User: The target is the 4-hydroxybenzoyl-CoA thioesterase protein from Pseudomonadota.

Target sequence: MSKTIIHPVRVEFGDCDPAGIVYFPNFFRWYDAASRNFFHECGVPPWRDTEKTRGIIGTPVVDISSRFVRPATYGDRIEVHSSIVEWNDKTFVMQHEIKRDGELLCEGRDVRVFAIRHPDDPARIKAIPIPADIREMCS

Starting nanobody: QVQLQESGGGLVQPGGSLRLSCAASGTSSAMTNMGWYRQAPGKERELVASILPGGWLLYAESVEGRFTISRDNVKNTLYLQMNSLKPEDTAMYYCRDVEEQSWGQGTQVTVSS

Computed backbone of the complex, before any changes:
Amino acid sequence: MSKTIIHPVRVEFGDCDPAGIVYFPNFFRWYDAASRNFFHECGVPPWRDTEKTRGIIGTPVVDISSRFVRPATYGDRIEVHSSIVEWNDKTFVMQHEIKRDGELLCEGRDVRVFAIRHPDDPARIKAIPIPADIREMCS
Amino acid sequence: QVQLQESGGGLVQPGGSLRLSCAASGTSSAMTNMGWYRQAPGKERELVASILPGGWLLYAESVEGRFTISRDNVKNTLYLQMNSLKPEDTAMYYCRDVEEQSWGQGTQVTVSS
């Protein structure tokens, strides 16, 4: 049914606050990295290539929520388990679960779009309808 | 902890304009992923406009060309300039700070003759 892709991460010194605990915005950066890995593992070309061939510049996050259960610390080996759990007309939802040795550390859901550059304004993007071929590759 | 306070809503005639403000306190960030949502009675809350990471602007199709999102990082304030207002724009408007997972309490916009 839906694919689950695992993205391994090693918690580095620079990911942590002075107490040695992962600084919470880094979980969001890891969800985003896991999203790129998810599409790569599904066979979707890198966004810089899809920009050239079909105008797609990426899948920016429009909204995200996260529930923090246990901290991660320097030196931890964690896994981001990611799936696409909802497809809408122009948005899709990814579920992310960060685990250490099978123990849940945090979970997040992000709402994403496939985006192109706006033709009339270089500061703008447009969300497009979900590309059917990409949806098929990731399902 | 970030606190968000919306203001600038009110009653306006069709074709009119309003400027909504969202003052953020308790944050030193550049407010890199913030947006405006709205909810009309009996409908789901929907995205109106966002400033996304990297500074990209995203608008709902229903408001494109009429609404402009902007921010002032010195004042820590997010704005929504709303022009050419229509009755279907009537809703409670909410400010959202995505990374802080925060909502404001909302400001009512009513477009009626």

Model: All structures and outcomes here are computed predictions, with no experiment behind them.

User: Numbering sequentially along each chain, the first round mutates the nanobody's CDR3, Q to Y at position 101. What happens?

Model: Predicted affinity falls sharply, so the starting design remains the parent, the best design so far. The binder's Q101 rests against target S65 and hydrogen-bonds to the backbone of S66. With tyrosine, no reliable complex is predicted, perhaps because its bulky ring cannot reproduce the slender amide's bond.

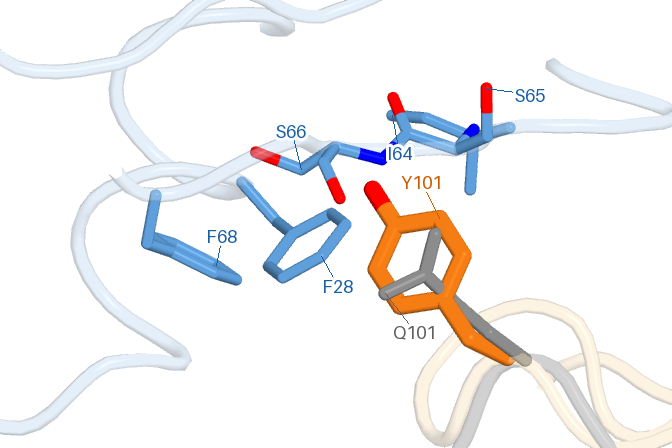
Q to Y at position 101, with the old side chain gray, the new one orange and target F28, I64, S65, S66 and F68 blue. Only one of the repeated predictions is pictured each time, with dashes for its possible hydrogen bonds; the discussion ignores those that don't recur across predictions.

User: What about R to A at position 96, also in CDR3?

Model: This is predicted to impair binding and is dropped. The binder's R96 forms a salt bridge with target D63 and a hydrogen bond to the backbone of I64. A methyl group can supply neither, which may be why the variant's placement becomes uncertain.

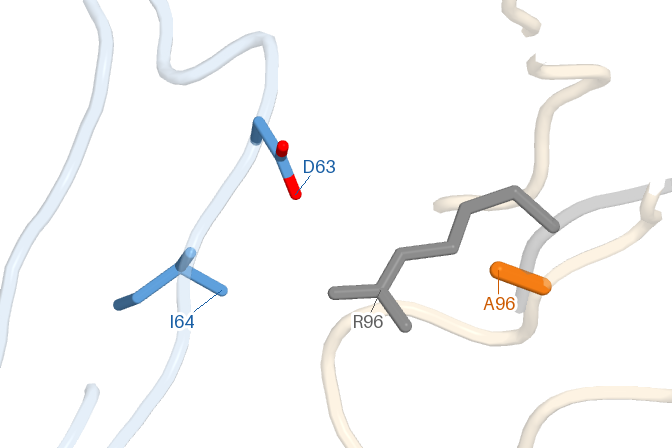
R to A at position 96, beside target D63 and I64.

User: In CDR2, how does L to I at position 57 fare?

Model: Computed binding goes down steeply, and the parent stays. The binder's L57 pairs its backbone with those of target A123 and I125 while leaning on R124. The isoleucine variant has no dependable pose. Branching next to the main chain might disturb that local fit.

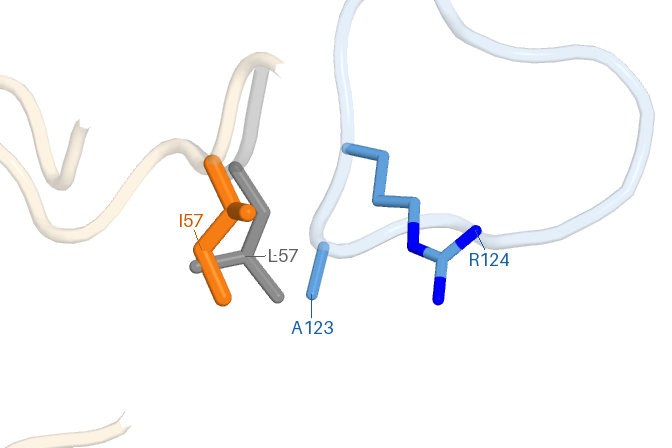
L to I at position 57, beside target A123 and R124.

User: And L to T at position 57?

Model: It is predicted to be strongly deleterious, so leucine remains. Again the nanobody cannot be placed with confidence. Threonine shares isoleucine's early branch and is smaller and more polar, suggesting that the backbone pairing depends on a side chain that fits against target R124.

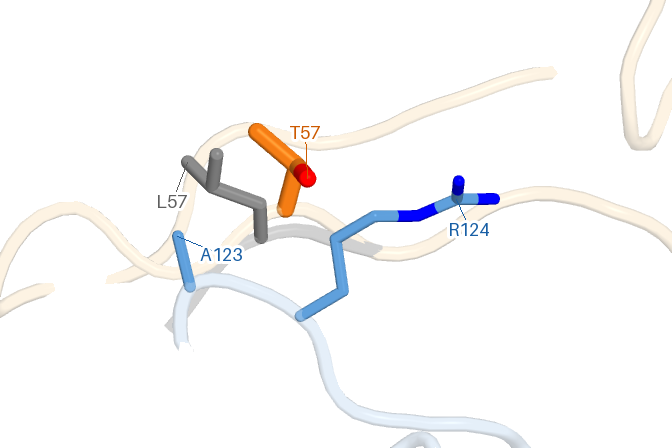
L to T at position 57, with target A123 and R124.

User: What does E to Y at position 100, in CDR3, do?

Model: Predicted affinity rises, and this variant becomes the parent. Glutamate only grazes target F24, whereas tyrosine settles against it. An aromatic ring is probably a better neighbor for this helical phenylalanine than a charged carboxylate.

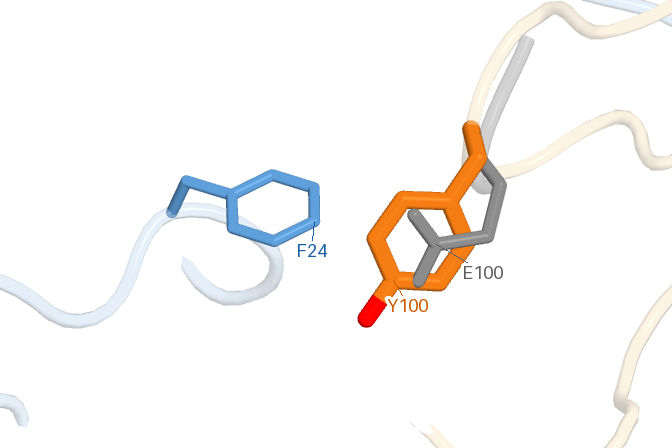
E to Y at position 100, next to target F24.

User: The next round is P to I at position 53, in CDR2. What follows?

Model: The mutation is predicted to be beneficial and joins Y100 in the parent. Proline brushes target V61, while isoleucine makes no persistent contact with the target, so the contacts do not explain the gain. Removing proline's backbone constraint may help the loop settle.

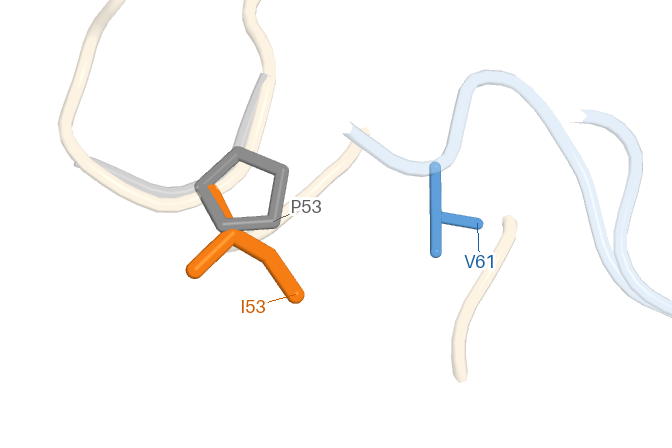
P to I at position 53, with target V61.

User: How about V to A at position 98, in CDR3?

Model: Computed binding goes down, and valine is retained. The binder's V98 lies against target D63 and I64, but alanine reaches only D63. The binder's Y37 also loses its hydrogen bond to target D63, and its E99 leaves target F24 and P25. Valine's extra bulk seems to support the surrounding contacts.

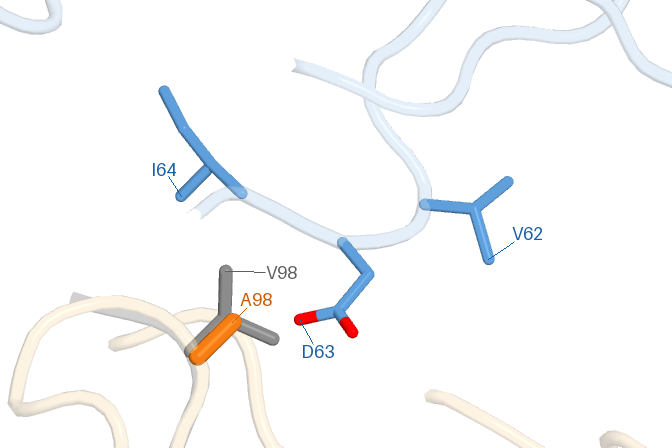
V to A at position 98, near target V62, D63 and I64.

User: In CDR1, what comes of N to W at position 33?

Model: Predicted affinity falls a long way, leaving the parent unchanged. Asparagine hydrogen-bonds to the backbone of target V61, whereas tryptophan merely skims target F28. The binder's Y37 switches its bond from target D63 to the V62 backbone, and its V98 loses target D63 and I64. A new salt bridge from binder E99 to target R29 and contact from binder Y100 to target P25 do not compensate. The large ring probably shifts the interface.

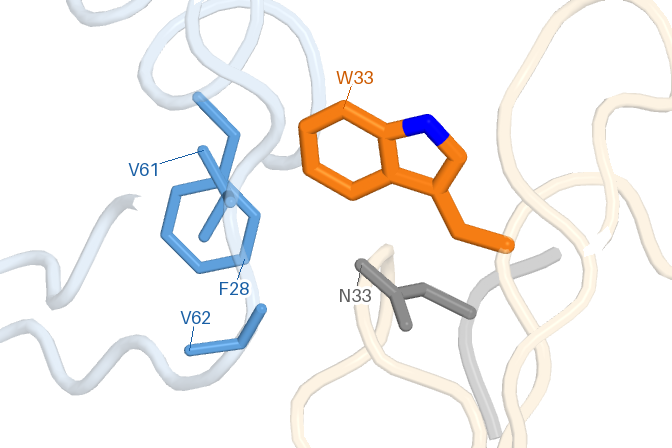
N to W at position 33, with target F28, V61 and V62.

User: What about V to I at position 98?

Model: This is predicted to impair binding severely and is discarded. Isoleucine still touches target D63 and I64, but binder N33 loses its bond to target V61, and binder E99 leaves target F24. The binder's Y37 again trades target D63 for the backbone of V62, which binder L52 now also touches. With alanine disfavored too, the site appears sized for valine.

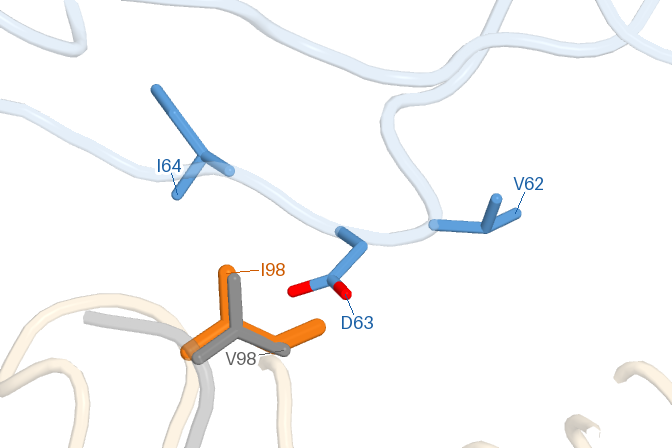
V to I at position 98, near target V62, D63 and I64.

User: How does L to W at position 57 turn out?

Model: Computed binding drops sharply, so the parent stands. No trustworthy pose emerges to replace leucine's arrangement along target A123, R124 and I125. Smaller, equal-sized and larger replacements all fare badly, which points to a need for leucine's particular shape.

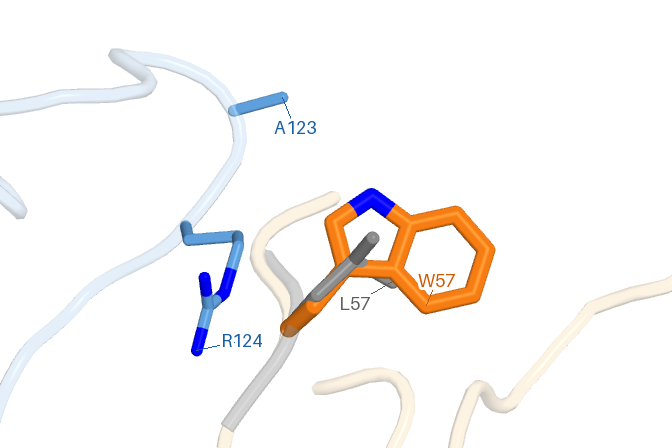
L to W at position 57, beside target A123 and R124.

User: And Y to R at position 100?

Model: The mutation is predicted to be deleterious and is not kept. Tyrosine's contact with target F24 disappears, arginine finds no lasting partner, and binder E99 loses target F24 and P25. As with the original glutamate, a charged side chain seems less suited to this nonpolar spot.

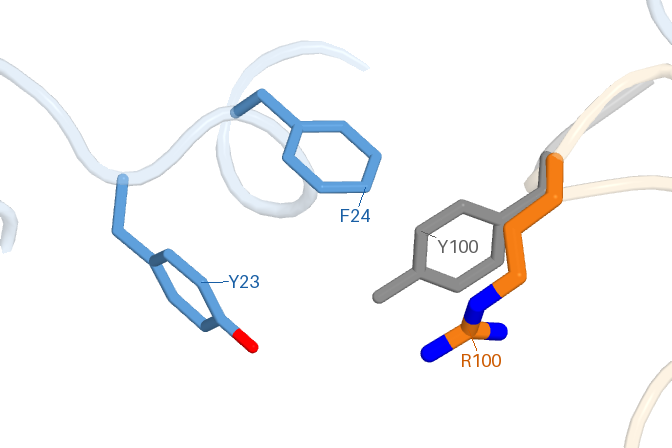
Y to R at position 100, with target Y23 and F24.

User: What does Y to L at position 100 give?

Model: Predicted affinity falls, and tyrosine stays. Leucine still meets target F24, though binder E99 again loses target F24 and P25. Hydrophobicity alone appears insufficient, and a flat ring may fit better.

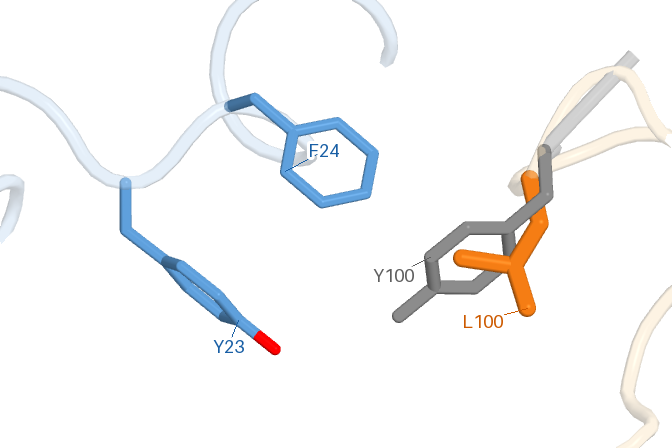
Y to L at position 100, with target Y23 and F24.

User: Back in CDR2, what happens with L to I at position 58?

Model: A large loss of binding is predicted, so the parent is kept. The binder's L58 sits against target I125, and with isoleucine the binding arrangement is uncertain. The two isomers are similarly hydrophobic, so the position of the branch is the likely cause.

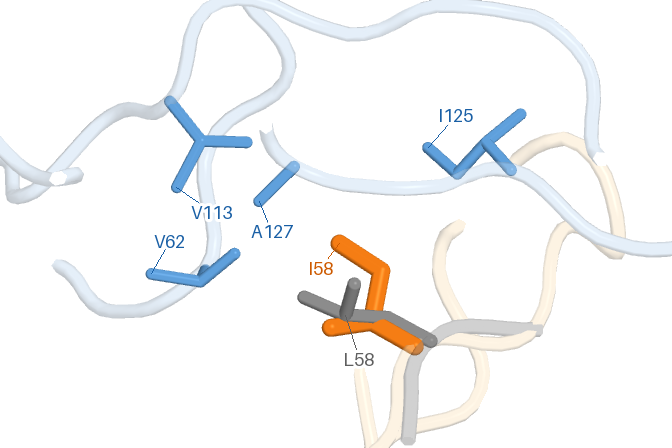
L to I at position 58, among target V62, V113, I125 and A127.

User: This round is T to R at position 32, in CDR1. What is the outcome?

Model: Computed binding goes up, and R32 is carried into the parent. Threonine has no stable contact with the target, and arginine only just reaches target P25, so the contacts offer little explanation. The binder's E99 loses target F24 and P25 here too, which cautions against blaming earlier declines on that loss alone.

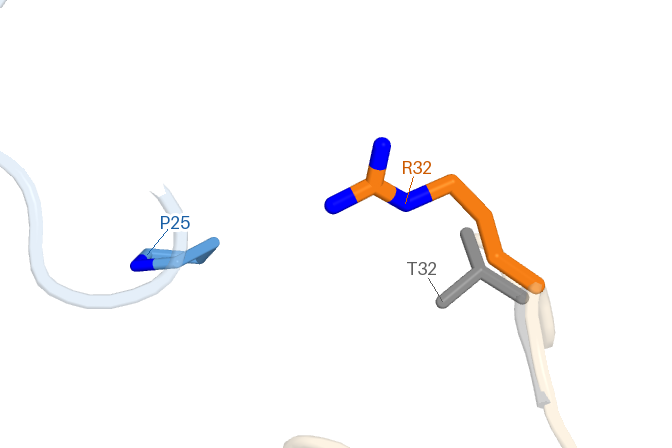
T to R at position 32, near target P25.

User: And R to F at position 96?

Model: Predicted affinity falls steeply, and the mutation is dropped. Phenylalanine is bulky but cannot replace arginine's salt bridge to target D63 or its hydrogen bond to the I64 backbone, and no reliable pose results. Together with alanine, it suggests that this position needs arginine's polar chemistry.

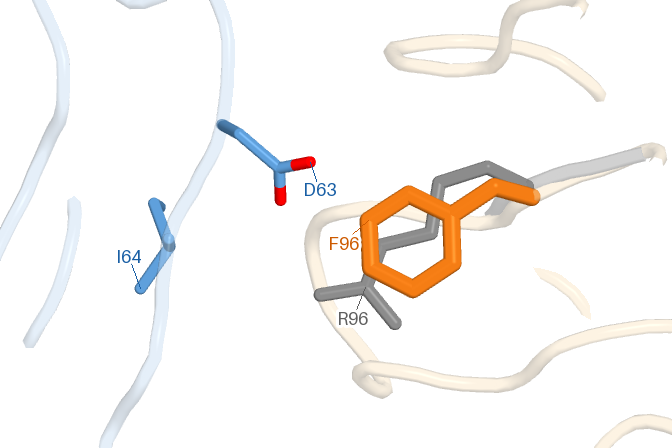
R to F at position 96, with the variant overlaid on the parent's pose beside target D63 and I64.

User: Which design comes out best overall?

Model: It combines T to R at position 32, P to I at position 53 and E to Y at position 100. Its predicted binding is far better than the starting design's, and its interface is modelled with confidence.

Final sequence: QVQLQESGGGLVQPGGSLRLSCAASGTSSAMRNMGWYRQAPGKERELVASILIGGWLLYAESVEGRFTISRDNVKNTLYLQMNSLKPEDTAMYYCRDVEYQSWGQGTQVTVSS

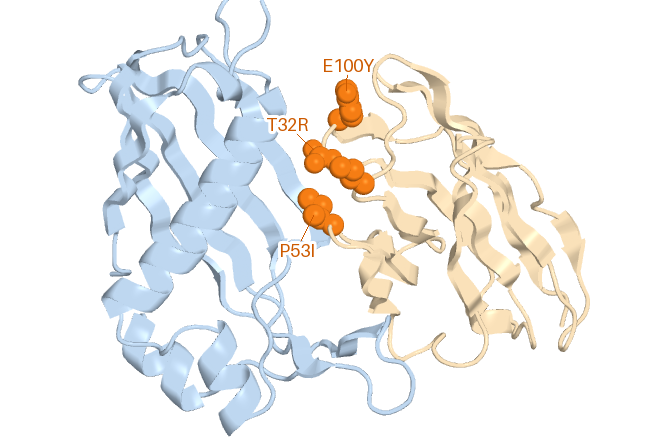
The whole final complex, with the target pale blue, the binder pale orange and the side chains that differ from the start as orange spheres.

User: What does this target want from a binder?

Model: The predictions favor hydrogen bonds and a close fit along target V61 to S66. On the binder, that means arginine at 96 for target D63 and the I64 backbone, valine at 98 against the same residues, and the amides N33 and Q101 for the backbones of target V61 and S66. The framework's Y37 bonds to target D63, and predicted binding falls wherever that bond is seen to break, although Y37 itself is never mutated.

In CDR2, they favor leucines at 57 and 58 along target A123 to I125. Nearby, binder W56 meets target I125 and binder Y59 meets target R124, while binder E61 and E64 reach target K90 and H118, but no mutation tests those contacts. Tyrosine is the preferred residue tried at binder position 100, facing target F24, and binder R32 and I53 help for unclear reasons.

The predictions argue against charge at binder position 100, large rings at 33, 57, 96 or 101, and trimming 96 or 98 to alanine. Even a seemingly conservative isoleucine is strongly disfavored at 57, 58 and 98, where exact shape appears to matter.